# Antibody Fv replacements against an EfeO-type cupredoxin-like protein

The target was an EfeO-type cupredoxin-like domain-containing protein from an unclassified Bdellovibrio.

Target sequence: MKKIFIALVAILNLQIAYAKDKPQTISLSVTENGFEPSEIKVKPGTHVILKVTRKTDQTCATEIQIKEKKIKQKLDKDKVATVDIGTLQKGDIRFACGMDMISGHIIAE

Starting Fv, numbered sequentially along each chain: VH: QVQLKESGPGLVAPSQSLSITCTVSGFSLTRYSVHWVRQPPGKGLEWLGVITAGGNTNYNSALMSRLSINRDNSKSQVFLKLNSLQTDDTAIYYCARDPGPNTPGFGYWGQGTLVTVSA VL: DIQMTQSPASLSASVGETVTITCRASENISNMLAWYQHKQGKSPQLLVYNAKNLAEGVPSRFSGSGSGTQFSLKINSLQPEDFGSYYCQHYMKYPFTFGGGTKLEIK

The two are predicted to dock like this:
Amino acid sequence: MKKIFIALVAILNLQIAYAKDKPQTISLSVTENGFEPSEIKVKPGTHVILKVTRKTDQTCATEIQIKEKKIKQKLDKDKVATVDIGTLQKGDIRFACGMDMISGHIIAE
Amino acid sequence: QVQLKESGPGLVAPSQSLSITCTVSGFSLTRYSVHWVRQPPGKGLEWLGVITAGGNTNYNSALMSRLSINRDNSKSQVFLKLNSLQTDDTAIYYCARDPGPNTPGFGYWGQGTLVTVSA
Amino acid sequence: DIQMTQSPASLSASVGETVTITCRASENISNMLAWYQHKQGKSPQLLVYNAKNLAEGVPSRFSGSGSGTQFSLKINSLQPEDFGSYYCQHYMKYPFTFGGGTKLEIK
Repeated sequence: MKKIFIALVAILNLQIAYAKDKPQTISLSVTENGFEPSEIKVKPGTHVILKVTRKTDQTCATEIQIKEKKIKQKLDKDKVATVDIGTLQKGDIRFACGMDMISGHIIAE
Repeated sequence: QVQLKESGPGLVAPSQSLSITCTVSGFSLTRYSVHWVRQPPGKGLEWLGVITAGGNTNYNSALMSRLSINRDNSKSQVFLKLNSLQTDDTAIYYCARDPGPNTPGFGYWGQGTLVTVSA
Repeated sequence: DIQMTQSPASLSASVGETVTITCRASENISNMLAWYQHKQGKSPQLLVYNAKNLAEGVPSRFSGSGSGTQFSLKINSLQPEDFGSYYCQHYMKYPFTFGGGTKLEIK
């Protein structure tokens, strides 16, 4: 009785922890056409991690910035950059190249 | 529909300051950068500066000591100020924006406003 | 600052001809180059971005080429409405300098 109850509580706590902390990983490419995708939709309360790969030298996006999160990160060609956005509230989060010439959006709704 | 429109003083005396307003519609200044460009009579286009979507500014190196760009997001207005005017500051002044996400360059332009600097 | 050297400064051609305008950057700007058309009394119009991509609504007789430091704008089958001035501009880093321009006159 007590051993089964302790095991059920432990399993439940692990499942709750994984559900609360599991981030949604979203792949983002930089090509000659800019950010792909340029629009990302998630539900409010989602913890978002971007995996960003610059696939070309023919872009102004050698750097990604997200002003609302104070993120500015270099994008080395053909290397995955991990950008932790955190948990998003309802709204629109803009990401842009370092020169603020091209951009995309993460929409939580 | 995206629109930009410049409004300026027309005629200004040397040594005074120039103020030009770019009024925008169809987009938010917090989501797009606005650039300023001028063309003196008989000369080419000259990039003056930018206010980015994030509110940062950058200026033409030759003019940066006399030039400032500010904005009022709630009024959808961007302001260009150029101090210590000289006659060679006579030009048509434009504000401009990129076409949209992933499309750099200046795809939207105001109609331009002529400013003449003359005694 | 990156300097943009544009040539020729002026050019005369007849309707139906093909013309080419060149632009040289003082340092590598990758593909970060735009071309504009500017007619007297009108606002500039974006023709090409990222060196090769036609802007929306631009006729297919316009084409851009190049990368690095050497770029060209080609106008096939020149039309009467194509006369005016043409400018290249880089956006590799601030300041976003323009080339000196090319005045295209129709004979």

All structures and binding effects described here were computed, and none was measured.

## Step 1: heavy-chain P101A / light-chain Y91K

This pair was predicted to weaken binding relative to the starting design. Heavy-chain Pro101 had grazed target Ser103, and light-chain Tyr91 had rested against target Met101. The variant could not be placed reliably and was dropped. A charged lysine may have suited the nonpolar methionine poorly, although neither replacement was isolated.

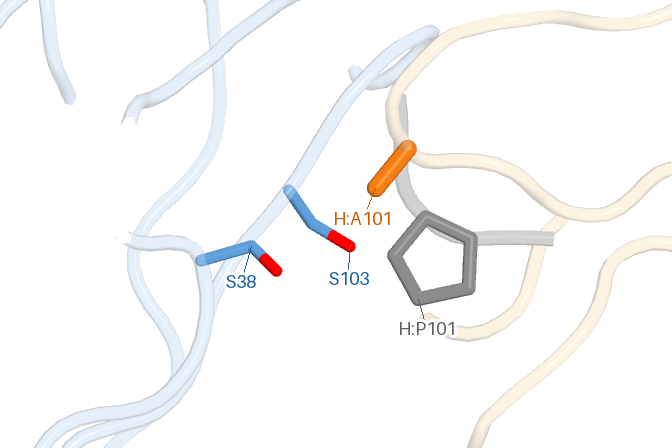
Heavy-chain P101A, with the old side chain gray, the new one orange, and target Ser38 and Ser103 blue. These views use one predicted model apiece and draw its polar contacts as dashes; some don't hold up in repeat predictions, and the text doesn't count them.

## Step 2: light-chain Y91I/K93L

Y91I/K93L was predicted to be damaging, so the starting design remained the current lead. Light-chain Tyr91 had contacted target Met101, while light-chain Lys93 had just reached target Met99. Aliphatic side chains often suit methionines, but no dependable complex emerged to explain the loss.

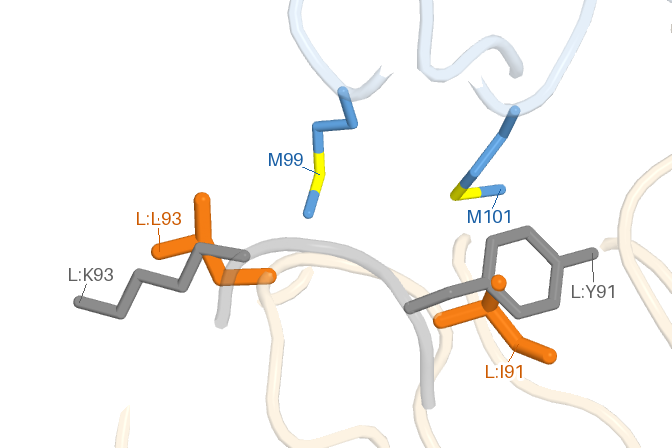
Light-chain Y91I/K93L with target Met99 and Met101.

## Step 3: heavy-chain N102Y

Weaker binding was predicted for N102Y, which was set aside. Heavy-chain Asn102 had lain against target Asn33, Gly34 and Phe35, hydrogen-bonding to the Phe35 backbone. The variant's placement was uncertain, but tyrosine was plausibly too bulky to keep that close polar fit.

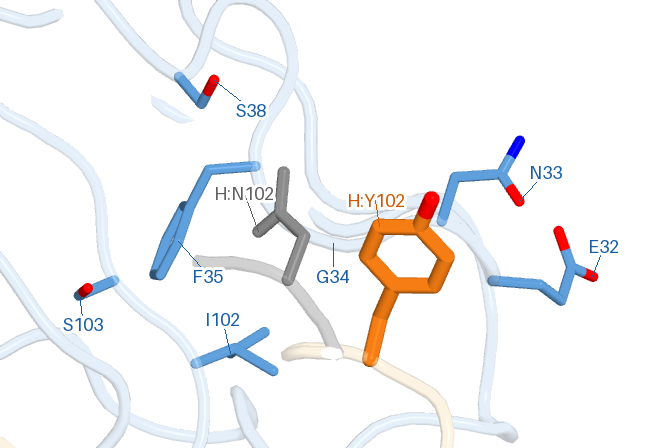
Heavy-chain N102Y with target Asn33, Gly34, Phe35 and nearby residues.

## Step 4: heavy-chain P104L

P104L was predicted to strengthen binding greatly and gave the new current lead. In CDR-H3, heavy-chain Pro104 had contacted target Ile102, whereas the leucine settled against target Met101. Heavy-chain Ser33 also gained contact with that methionine, while heavy-chain Asn102 lost contact with target Asn33. The longer, more flexible nonpolar side chain probably enclosed the methionine better.

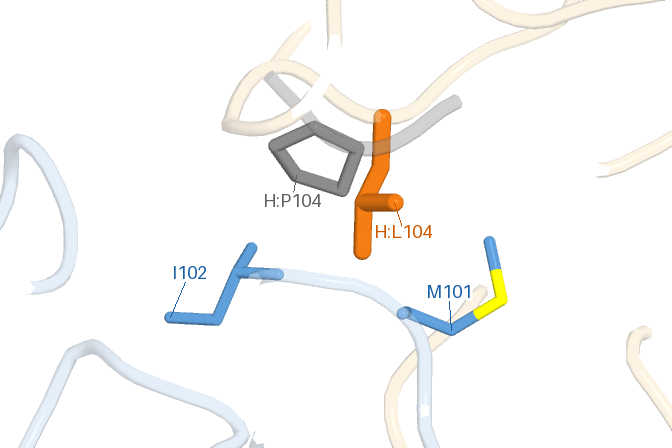
Heavy-chain P104L with target Met101 and Ile102.

## Step 5: heavy-chain T52R / light-chain Y91L

These replacements were predicted to be severely damaging and were discarded. In the current lead, heavy-chain Thr52 had touched and hydrogen-bonded to target Asp100, and light-chain Tyr91 had brushed target Met99. No reliable complex was obtained. Arginine can pair with aspartate but may have been too long here, and the tyrosine's removal could equally have been responsible.

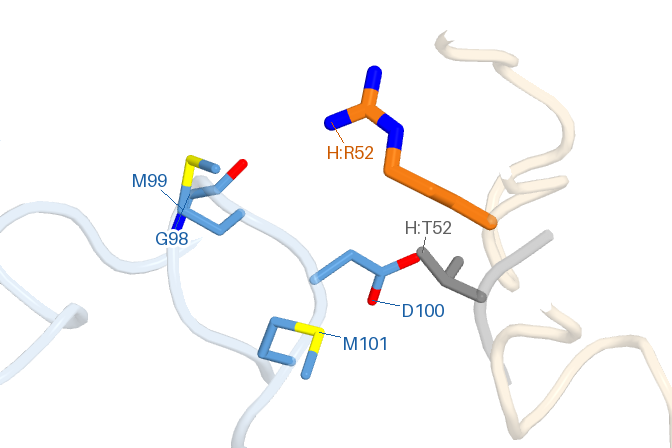
Heavy-chain T52R with target Gly98, Met99, Asp100 and Met101.

## Step 6: heavy-chain N102G

Binding was predicted to weaken sharply with N102G, leaving the current lead unchanged. Heavy-chain Asn102 had sat against target Gly34 and Ile102. Glycine presumably gave up that packing and loosened CDR-H3, though no trustworthy bound structure was available to confirm this.

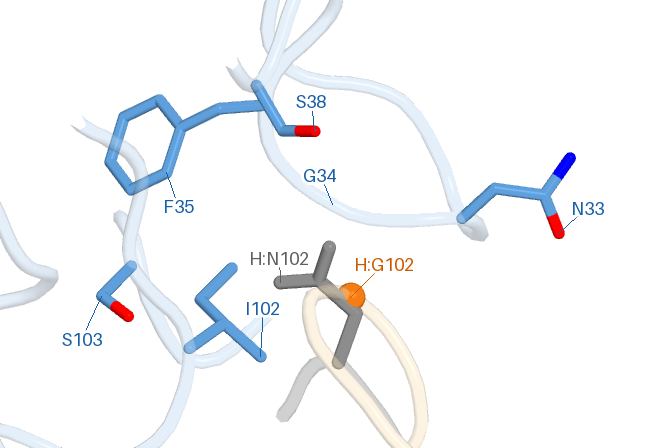
Heavy-chain N102G with target Gly34, Phe35, Ile102 and nearby residues.

## Step 7: heavy-chain G54P / light-chain F96M

The combination was predicted to be damaging and was not kept. Heavy-chain Pro54 pressed against target Lys67, Arg94 and Asp100, which glycine had only skimmed. Light-chain Phe96 had contacted target Met99 and Met101, but methionine retained only the latter.

Heavy-chain Ala53 gained contact with target Arg94, as did light-chain Lys93 with target Met99. However, light-chain Tyr94 lost its hydrogen bond to the target Met99 backbone, and heavy-chain Ser33 left target Met101. The added packing apparently failed to offset these losses.

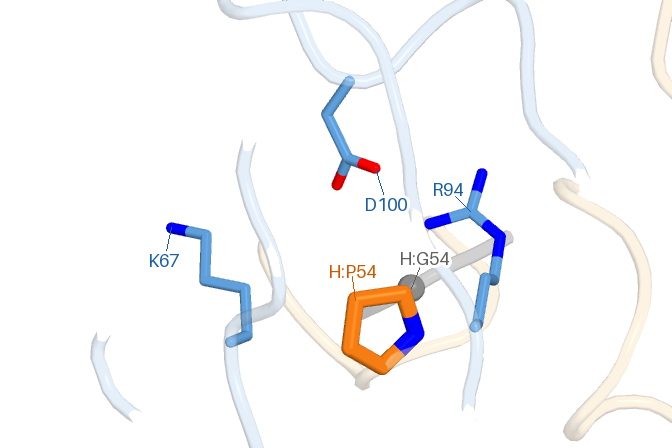
Heavy-chain G54P with target Lys67, Arg94 and Asp100.

## Step 8: heavy-chain G54A/G55A

The two alanines were predicted to weaken binding and were rejected. Both CDR-H2 glycines had made only marginal contacts. Heavy-chain Ala54 leaned on target Lys67 and hydrogen-bonded through its backbone to target Lys67 and Asp100, while heavy-chain Ala55 scarcely reached the lysine.

Heavy-chain Asn56 lost its hydrogen bonds to those same two residues, and heavy-chain Ser33 traded contact with target Met101 for a bond to the target Asp100 backbone. The glycines may have permitted a loop shape with a better polar network.

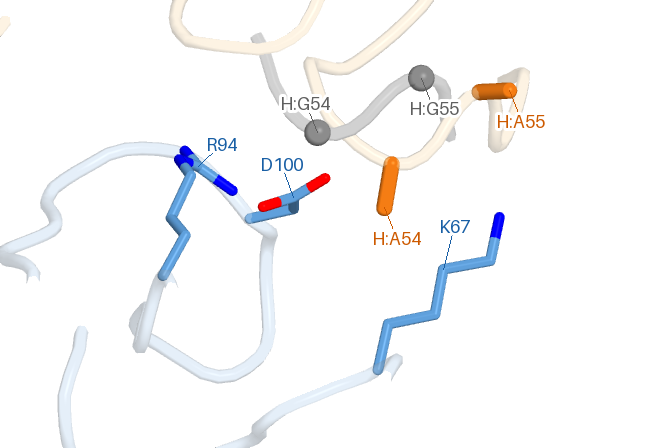
Heavy-chain G54A/G55A with target Lys67, Arg94 and Asp100.

## Step 9: heavy-chain H35S/T52N

H35S/T52N was predicted to be highly damaging, and the current lead stood. Heavy-chain His35 had contacted target Met101, and heavy-chain Thr52 had hydrogen-bonded to target Asp100. With no convincing complex, a gap beside the methionine and an altered hydrogen-bond geometry both remained possible causes.

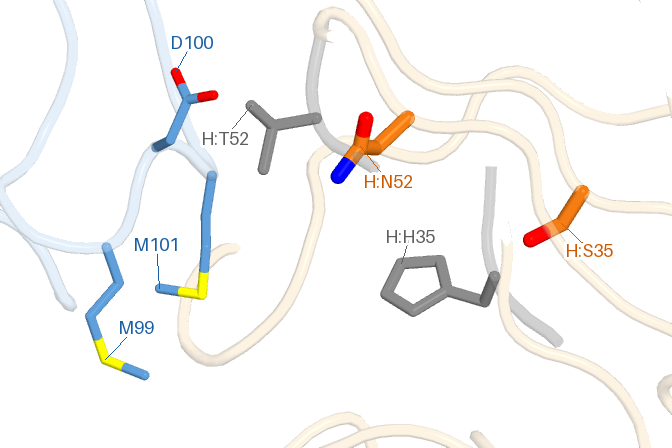
Heavy-chain H35S/T52N with target Met99, Asp100 and Met101.

## Step 10: heavy-chain P101F

Much weaker binding was predicted for P101F, which was dropped. Heavy-chain Pro101 had lightly touched target Met101, Ile102 and Ser103. The variant's position on the target was unresolved, and the large aromatic ring may not have fitted.

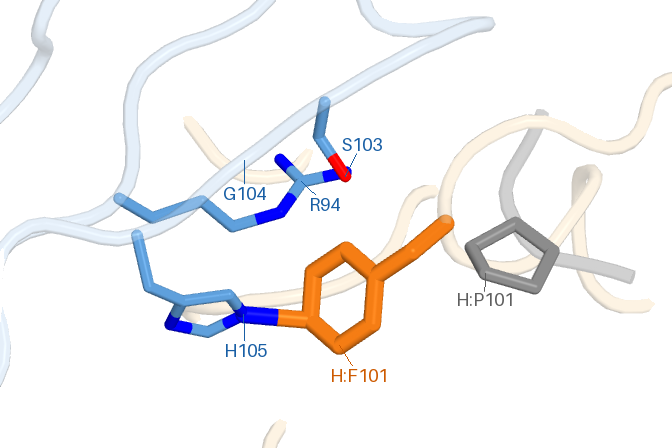
Heavy-chain P101F with target Arg94, Ser103, Gly104 and His105.

## Step 11: heavy-chain P101I / light-chain N31I

Together, these replacements were predicted to be highly advantageous, and both entered the current lead. Heavy-chain Ile101 formed a backbone-to-backbone hydrogen bond with target Ser103, which proline had only grazed. Light-chain Ile31 kept the asparagine's contact with target Gln58 and added target Glu32, while light-chain Met92 came against target Cys60.

Replacing proline frees a backbone NH, but alanine and phenylalanine had offered that too, so any benefit probably also depended on isoleucine's branched shape. Neither replacement could be credited alone.

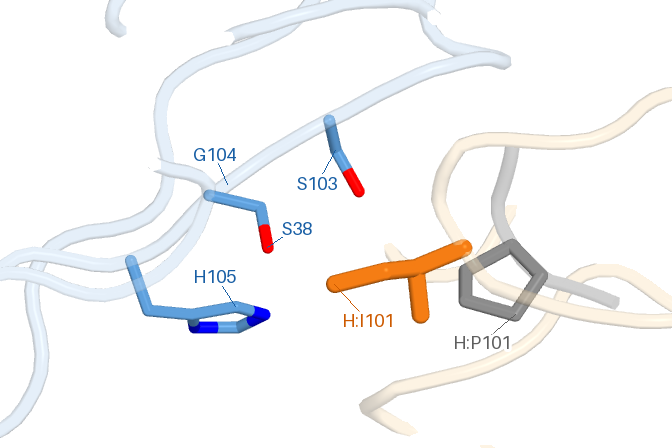
Heavy-chain P101I with target Ser38, Ser103, Gly104 and His105.

## Step 12: light-chain Y91L

On its own, Y91L was predicted to weaken binding greatly and was discarded. Light-chain Tyr91 had brushed target Cys60 and Met99, and leucine made similarly faint contacts with target Met99 and Met101.

The damage appeared indirect. Heavy-chain Ser33 and His35 both separated from target Met101, and heavy-chain Ile101 exchanged its backbone bond for packing against target Ser103 and His105. A closer contact between light-chain Ser30 and target Gln58 evidently did not compensate.

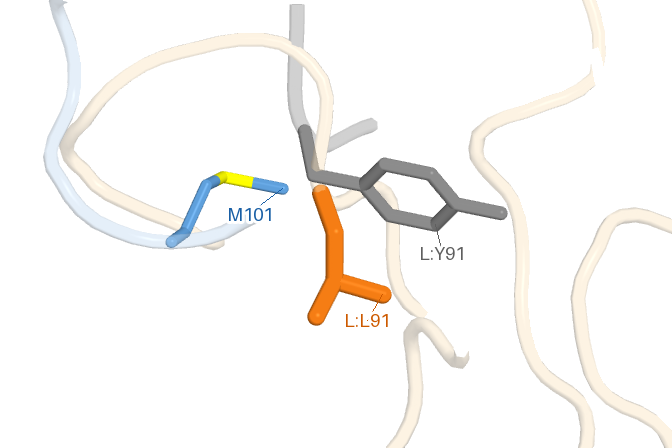
Light-chain Y91L with target Met101.

## Step 13: light-chain Y91F

Y91F was predicted to be severely damaging and was not retained. Phenylalanine still grazed target Cys60 and Met99, and now Met101. The heavy-chain Gly54 backbone gained a bond to target Asp100, but heavy-chain Ile101 lost its bond to target Ser103. Heavy-chain Ser33 and Asn102 also lost packing against target Met101 and Gly34, respectively. The tyrosine hydroxyl may have helped organize the neighboring loops, since its direct target contacts did not explain the effect.

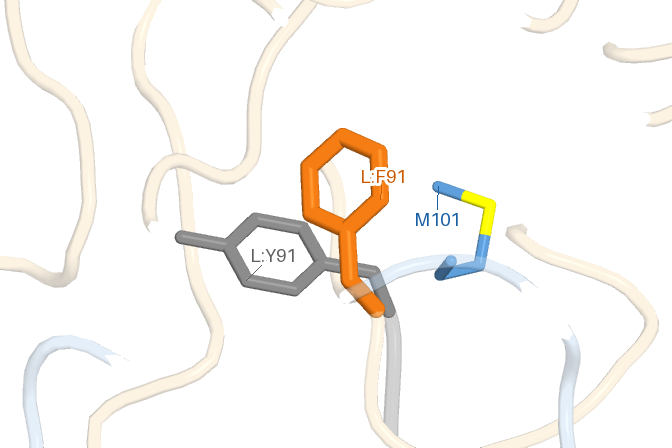
Light-chain Y91F with target Met101.

## Step 14: light-chain S30K

S30K was predicted to strengthen binding and joined the current lead. Light-chain Ser30 had hardly reached target Asp57, Gln58 and Thr59. Lysine lay along the first two and hydrogen-bonded to the backbone of target Asp57 and Thr59, while the light-chain Ile31 backbone gained a bond to target Gln58. Lysine's length probably brought its amino group within reach of the loop's carbonyls.

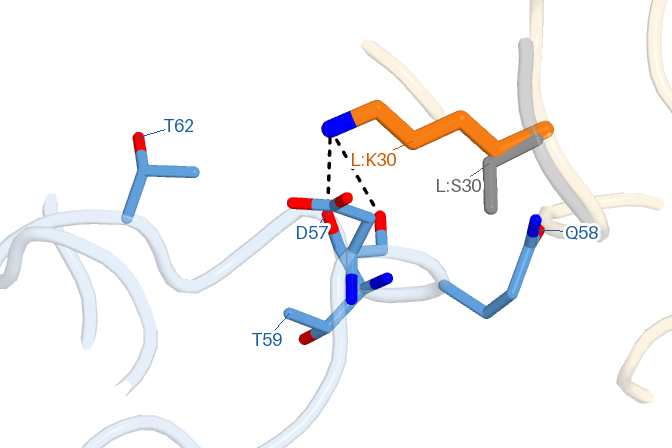
Light-chain S30K with target Asp57, Gln58, Thr59 and Thr62.

## Step 15: heavy-chain N102G

In this background, N102G was predicted to be damaging and was left out. Heavy-chain Asn102 had contacted target Gly34 and Phe35 and bonded to the latter's backbone, whereas glycine made only glancing contacts. Heavy-chain Ile101 lost its bond to target Ser103, and light-chain Met92 left target Cys60. New contacts of heavy-chain Asp98 and Ile101 with target Met101 and Ser38, respectively, suggested that CDR-H3 had shifted without its anchor.

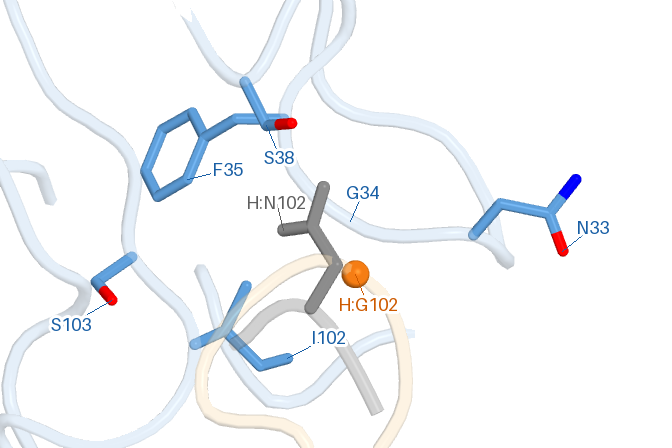
Heavy-chain N102G with target Gly34, Phe35, Ser103 and nearby residues.

## Final design and target preferences

The best design carried heavy-chain P101I/P104L and light-chain S30K/N31I, and was predicted to bind far more strongly than the starting Fv.

Final Fv: VH: QVQLKESGPGLVAPSQSLSITCTVSGFSLTRYSVHWVRQPPGKGLEWLGVITAGGNTNYNSALMSRLSINRDNSKSQVFLKLNSLQTDDTAIYYCARDPGINTLGFGYWGQGTLVTVSA VL: DIQMTQSPASLSASVGETVTITCRASENIKIMLAWYQHKQGKSPQLLVYNAKNLAEGVPSRFSGSGSGTQFSLKINSLQPEDFGSYYCQHYMKYPFTFGGGTKLEIK

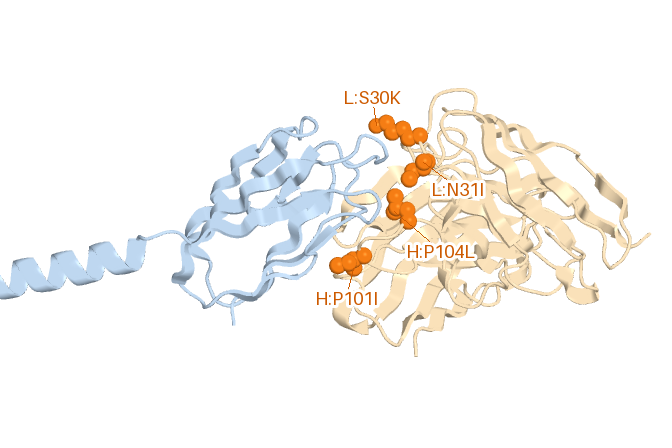
The final complex, with the target pale blue, the binder pale orange and the replaced side chains as orange spheres.

The predictions favored nonpolar and aromatic side chains around target Met99, Met101 and Ile102, supplied by heavy-chain Leu104 and His35 and light-chain Tyr94 and Phe96. Charged sites took polar partners: heavy-chain Thr52 and Asn56 hydrogen-bonded to target Asp100, and heavy-chain Arg31, never varied, formed salt bridges with target Glu39 and Asp92. Exposed target backbone suited a compact amide at heavy-chain 102 and a long donor at light-chain 30. Isoleucines at heavy-chain 101 and light-chain 31 were favored as a pair.

The predictions argued against aromatic bulk at heavy-chain 101 or 102, glycine at heavy-chain 102, and every tested replacement of light-chain Tyr91. Changes at heavy-chain His35, Thr52, Gly54 and Gly55 and light-chain Phe96 were also disfavored, although they were examined only in pairs.